# Designing a nanobody against holo-[acyl-carrier-protein] synthase

A proline, set between a phenylalanine and a tyrosine, marks one loop of the holo-[acyl-carrier-protein] synthase of Leuconostoc mesenteroides subsp. mesenteroides. This enzyme was the target, and the binder was a nanobody (VHH). The structures and binding effects described here, however plausible, were computed rather than measured.

Target sequence: MIIGIGNDTEAISRVAEIVERQKSFITLILTPAERAAAAERKGKHQNEYIAGRFSAKEAFSKATGYGIGEKVQWQDIEILNEPNGRPVMKVKNFPYHTYVAITHSGDQVNTVVVIERLTLLEKMSIKLFPKRGVLS

Starting nanobody: ELQLVESGGGLVQAGGSLTVSCAASGDVDNIDTIGWSRQAPGKERELVAEIDSNGIIGYADTVKGRFTISRDNAKNTLYLQMNSLKPEDTAMYYCAAVTWDPRGELVGHWGQGTQVTVSG

Residues are numbered sequentially along each chain, not by an antibody scheme. Each mutant was made from the running best and compared with it. At first that was the starting nanobody, which could not be placed reliably on the target.

Mutant 1. T33→F replaced a small polar residue in CDR1 that had no assignable contacts. The prediction was that the nanobody would bind worse if this substitution was made, and threonine stayed. The mutant's position was also uncertain, so no contact explained the loss.

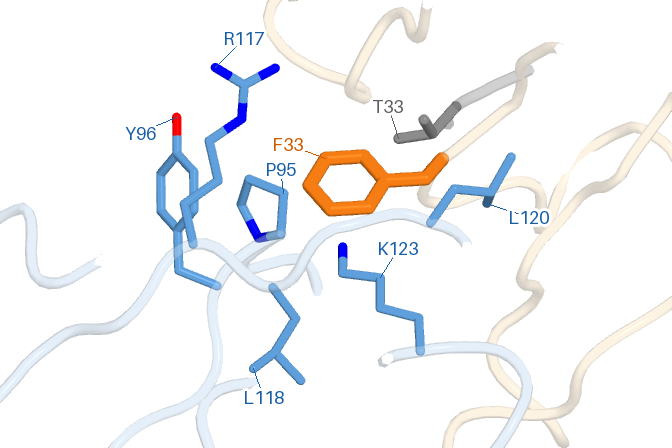
Close-up of T33→F, with the old side chain in gray, the new one in orange, and target residues including P95, Y96, L120 and K123 in blue. Dashes in these pictures mark polar contacts in a single prediction; the text counts only contacts that most of the models share.

Mutant 2. W100→D exchanged a CDR3 tryptophan, its partners unknown, for a small acid. Engineered into the running best, it was predicted to loosen binding and was dropped. No dependable arrangement emerged, so the loss of a useful aromatic surface was only a possible cause.

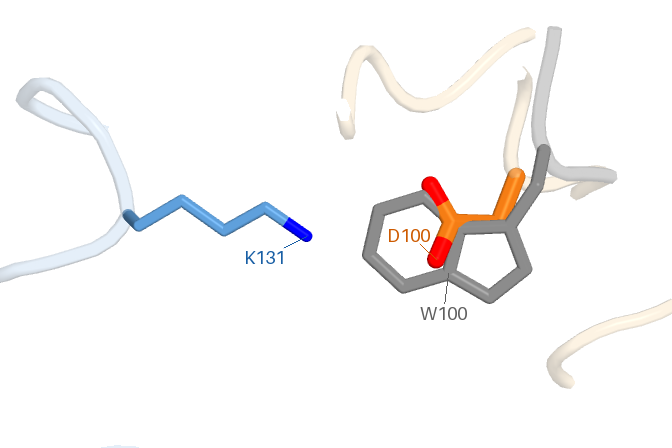
W100→D near target K131, with the old binder superimposed on the new pose.

Mutant 3. A96→M lengthened a side chain at the start of CDR3, where no contacts had been established. The predicted outlook for binding was roughly neutral, and alanine was kept. The complex remained ill defined, so this said little about the room available at an interface.

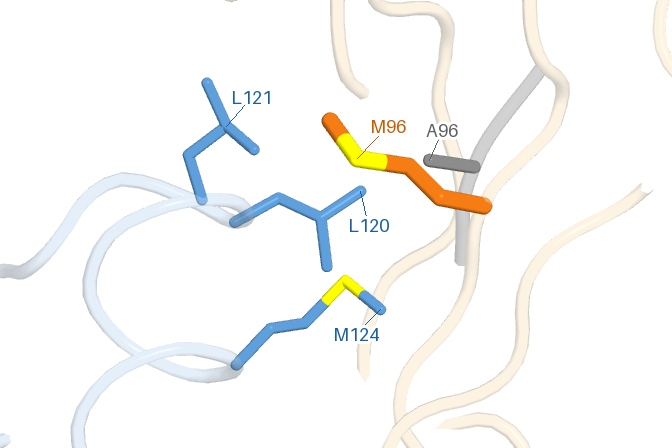
A96→M with target L120, L121 and M124.

Mutant 4. G104→Y put an aromatic ring on a CDR3 glycine with no known partners. With it, the nanobody was expected to bind less tightly, and the running best was unchanged. There were again no trustworthy contacts to suggest why.

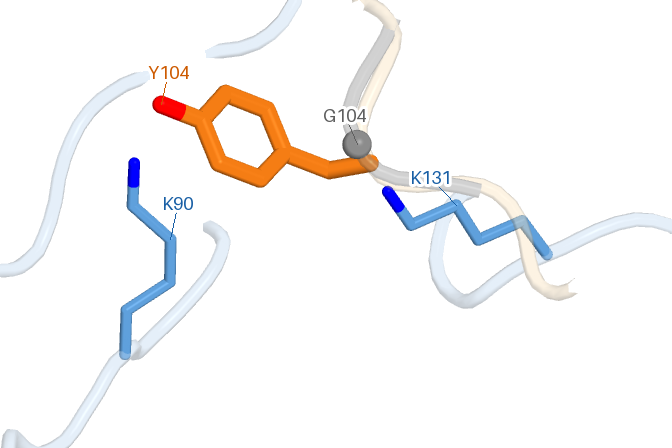
G104→Y near target K90 and K131, with the old binder laid over the new pose.

Mutant 5. H109→Y changed the end of CDR3, where the histidine's contacts were likewise undetermined. The nanobody was predicted to bind about equally well, and histidine stayed. The tyrosine only grazed target M124, probably too lightly to matter.

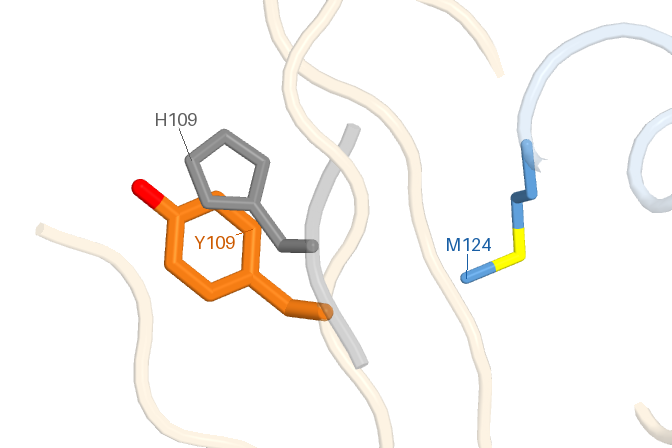
H109→Y beside target M124.

Mutant 6. W100→H gave the still unplaced CDR3 tryptophan's position a smaller, more polar ring. The substitution slightly loosened predicted binding and was set aside. The geometry stayed unresolved, although the milder penalty than with aspartate hinted that a ring preserved part of tryptophan's contribution.

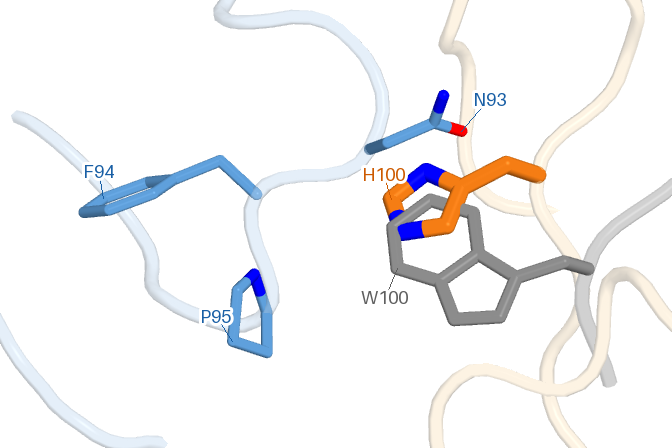
W100→H with target N93, F94 and P95.

Mutant 7. G104→W put the largest aromatic side chain on the CDR3 glycine, which still had no defined contacts. The predicted outlook for binding was positive, and this mutant became the running best. W104 lay against target D76, I77, E78, K90 and K92, spanning two strand segments and their edges. An indole can cover the aliphatic stems of such charged residues, and it probably gave the nanobody an anchor. Since tyrosine had scored no such success here, an aromatic ring alone seemed insufficient.

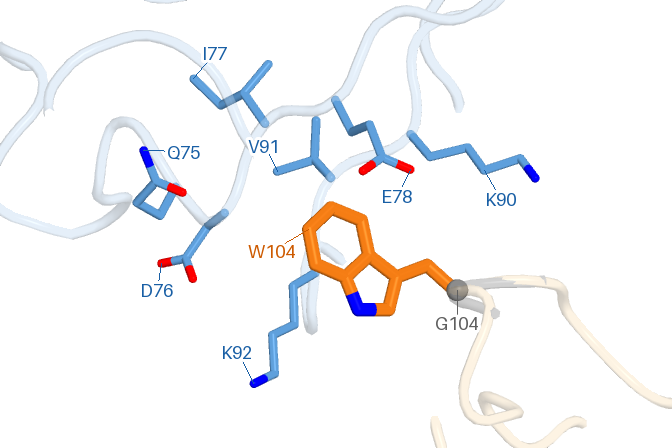
G104→W with target residues including D76, I77, E78, K90 and K92, and the old binder superimposed on the new pose.

Mutant 8. W100→F shrank the CDR3 tryptophan that now rested on target N93. The nanobody was expected to bind less tightly, so tryptophan was retained. F100 touched target N93 and F94. Several contacts appeared elsewhere, while binder V98 and E105 lost their packing against target K123 and K90, respectively. These mixed changes did not clearly explain the decline.

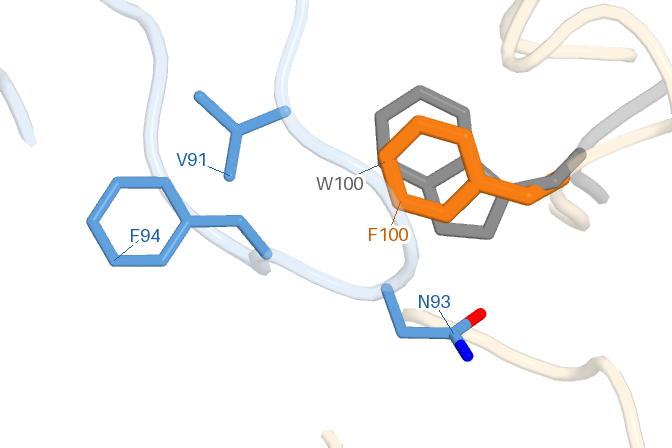
W100→F with target V91, N93 and F94.

Mutant 9. R103→D reversed the charge of a CDR3 residue that only brushed target K90. The prediction was that the nanobody would bind about as well as before, and arginine stayed. D103 formed a backbone hydrogen bond to target K90. Such a bond needs no particular side chain, and neither charge appeared to offer much advantage.

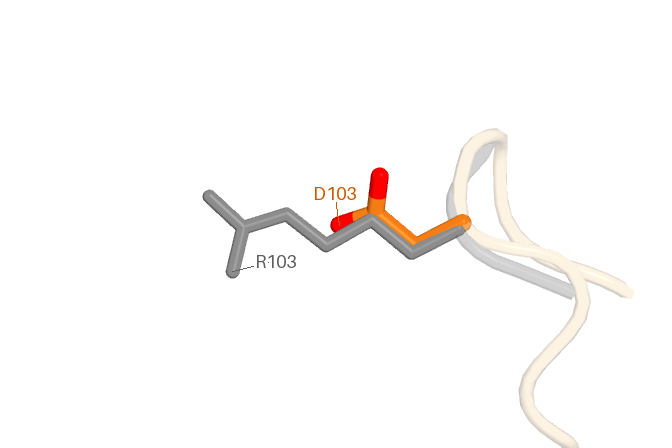
Close-up of R103→D, with no target residue near enough to be drawn.

Mutant 10. H109→I replaced the CDR3 histidine, which just reached target M124. Engineered into the running best, it roughly preserved predicted binding and was not carried forward. Isoleucine made the same glancing contact, with some reshuffling elsewhere. Together with the tyrosine result, this suggested that binder position 109 was peripheral.

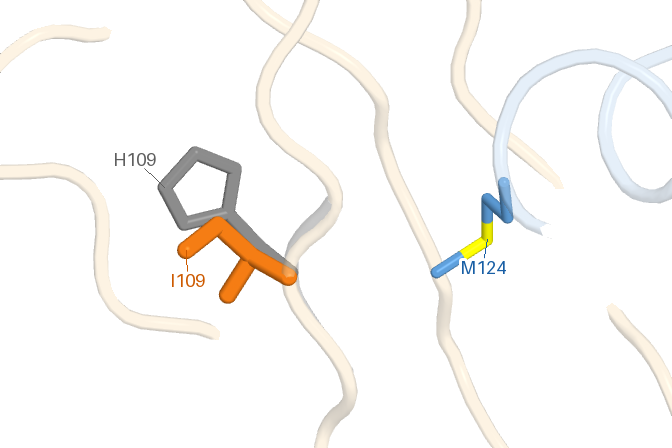
H109→I beside target M124.

Mutant 11. D32→N removed the charge from a CDR1 aspartate that leaned on target P95 and formed a salt bridge with target K123. The predicted outlook for binding was strongly positive, and N32 joined W104 in the running best. Asparagine kept the proline contact and hydrogen-bonded to the same lysine. Binder R103 also gained a salt bridge to target E78 and a backbone hydrogen bond to target K90. A neutral amide costs less to withdraw from water than a carboxylate, which may have outweighed the lost salt bridge beside the nonpolar proline.

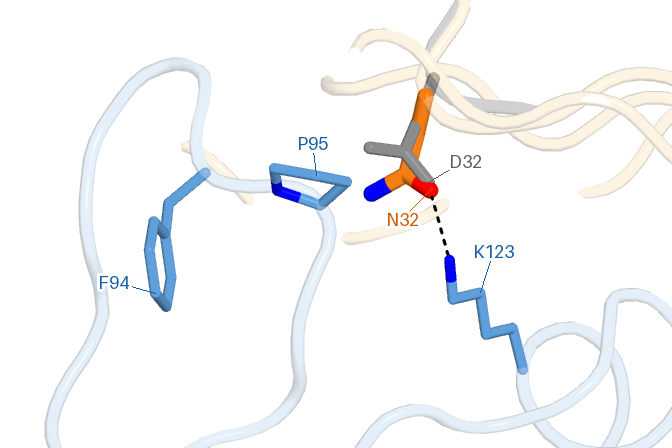
D32→N with target F94, P95 and K123.

Mutant 12. A96→I enlarged the CDR3 alanine that sat against target M124. With it, the nanobody was expected to bind far less tightly, and alanine stayed. Isoleucine reached target L120, L121 and M124, but binder N32 lost its packing on target P95, binder L47 left target L120, and binder N54 lost a hydrogen bond to target Y96. The stiff, beta-branched side chain may have wedged the surfaces out of register. Methionine's earlier neutrality could have reflected its flexibility, or the lack of a settled interface to disturb.

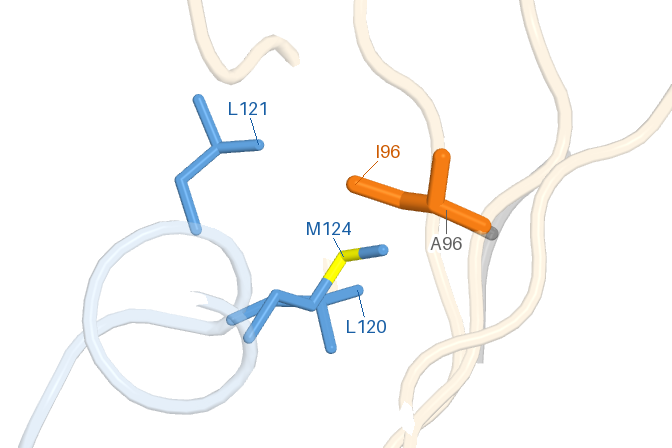
A96→I with target L120, L121 and M124.

Mutant 13. N32→Y put a bulky ring in place of the CDR1 amide that touched target P95 and hydrogen-bonded to target K123. The nanobody was predicted to bind far worse, and the substitution was discarded. The mutant could no longer be positioned with confidence. A space that accommodated aspartate and favored asparagine was probably too small for tyrosine.

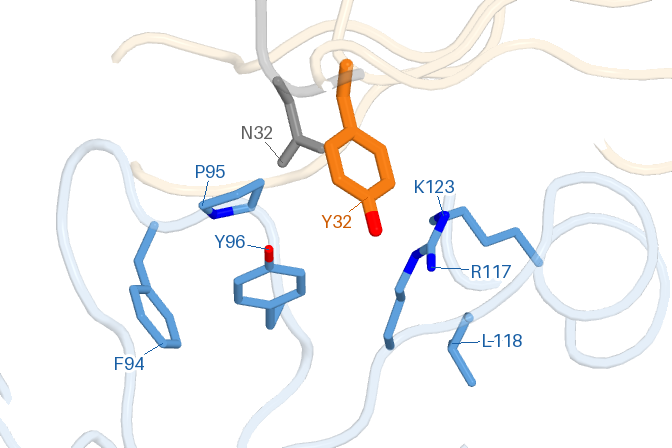
N32→Y with target residues including F94, P95, Y96 and K123.

Mutant 14. W104→Y reduced the CDR3 indole that covered target D76, E78, K90, V91 and K92. Built into the running best, it greatly loosened predicted binding, so tryptophan remained. Tyrosine held on to target K92 alone, and neighboring binder R103 lost its bonds to target E78 and K90. Consistent with mutant 4, a single ring seemed unable to span this broad patch.

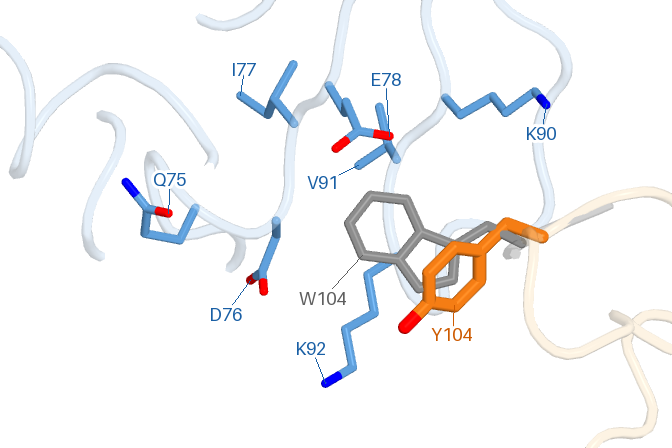
W104→Y with target residues including D76, E78, K90, V91 and K92.

Mutant 15. N54→Y put a bulky ring in place of a CDR2 amide that touched target P95 and hydrogen-bonded to target Y96. The predicted outlook for binding was positive, and Y54 was added to the running best. It lay along target F94, P95 and Y96, while binder D52 took over the hydrogen bonding to target Y96. Aromatic rings fit well against proline and one another, which likely explained the gain. Binder R103 lost its salt bridge to target E78, but also its unfavorable closeness to the positive charge of target K90.

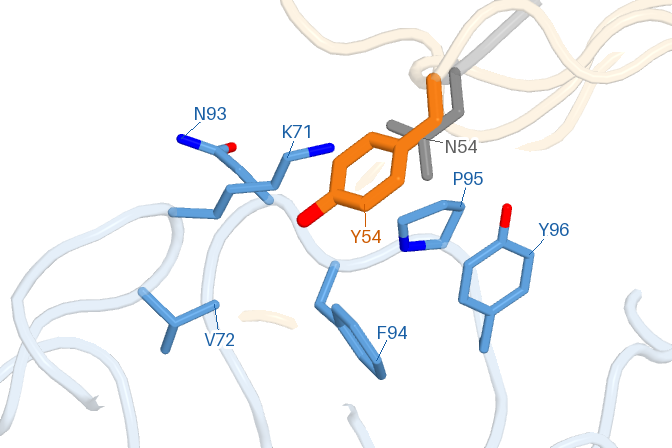
N54→Y with target residues including N93, F94, P95 and Y96.

Mutant 16. T33→M lengthened the CDR1 threonine that rested on target L120 and hydrogen-bonded to target K123. The nanobody was expected to bind less tightly, and threonine was kept. Methionine touched both residues but lacked the hydrogen bond. Binder E50 and D52 gained salt bridges to target R117, yet binder N32 and D52 came away from target P95, and the bond from D52 to target Y96 disappeared. Extra bulk and a missing hydroxyl, both shared with the earlier phenylalanine, were plausible causes.

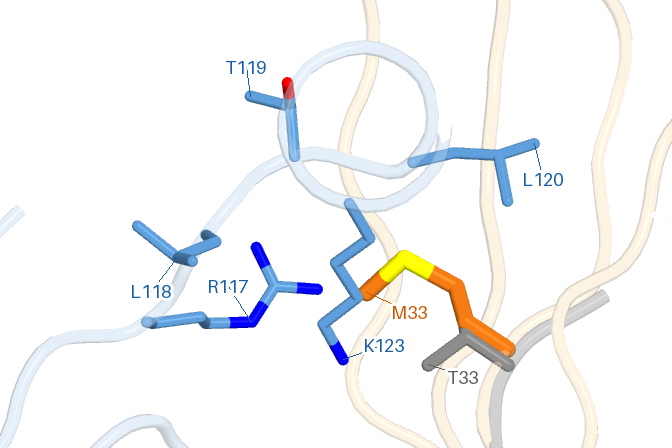
T33→M with target R117, L118, T119, L120 and K123.

Mutant 17. W100→A removed the CDR3 indole that lay across target N93, F94 and P95. The prediction was that the nanobody would bind far worse, and tryptophan stayed. Alanine made no lasting contact with the target, and binder N32 and D52 lost interactions with target P95 and Y96, respectively. As every smaller replacement had also done worse, the full indole probably helped seat the nanobody on this loop.

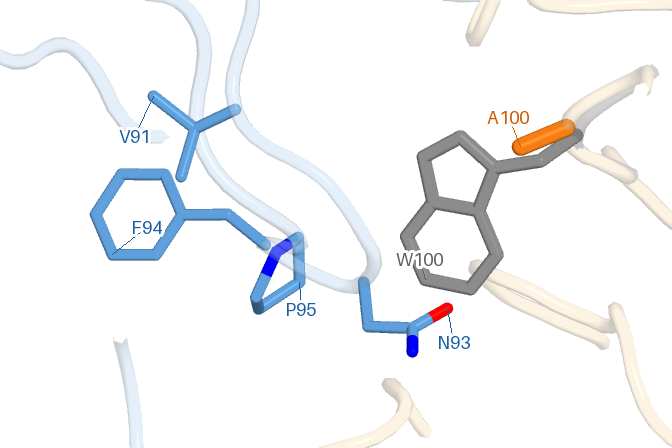
W100→A with target V91, N93, F94 and P95.

The best design overall was D32→N + N54→Y + G104→W. It was predicted to bind far better than the starting nanobody, and its interface was modelled with confidence.

Final nanobody: ELQLVESGGGLVQAGGSLTVSCAASGDVDNINTIGWSRQAPGKERELVAEIDSYGIIGYADTVKGRFTISRDNAKNTLYLQMNSLKPEDTAMYYCAAVTWDPRWELVGHWGQGTQVTVSG

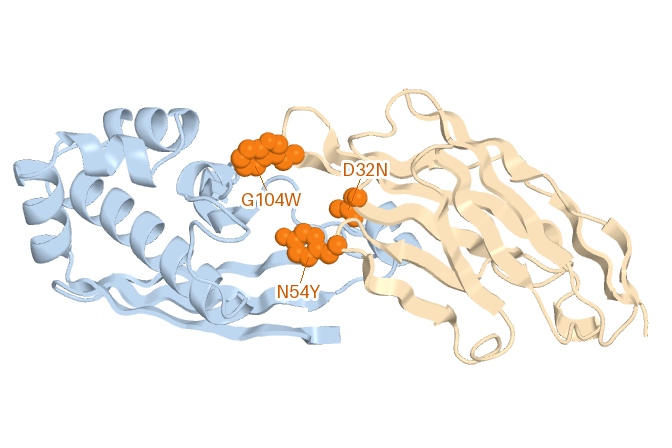
The whole final complex, with the target in pale blue, the binder in pale orange, and the side chains that differ from the start as orange spheres.

Against this target, the predictions favored large aromatic side chains at three binder positions. Tryptophan at 104 covered the charged patch around target E78 and K90, while tryptophan at 100 and tyrosine at 54 held the loop around target P95. Near target K123, they favored short, neutral hydrogen-bonding residues, namely asparagine at binder position 32 and threonine at 33.

The target's helical face of L120, L121 and M124 was met by nonpolar binder residues L47, A96, V98 and W110. Of these, only A96 was varied, and neither replacement improved on alanine. Binder E50 hydrogen-bonded to the backbone of target L120, and binder E105 paired with target K90, though neither was tested. Binder positions 103 and 109 were largely indifferent to the substitutions tried.

The predictions argued against shrinking binder W100 or W104, adding bulk at 32 or 33, leaving a negative charge at 32, or placing isoleucine at 96. Extra contacts did not rescue mutants that lost part of their grip on the target's proline loop.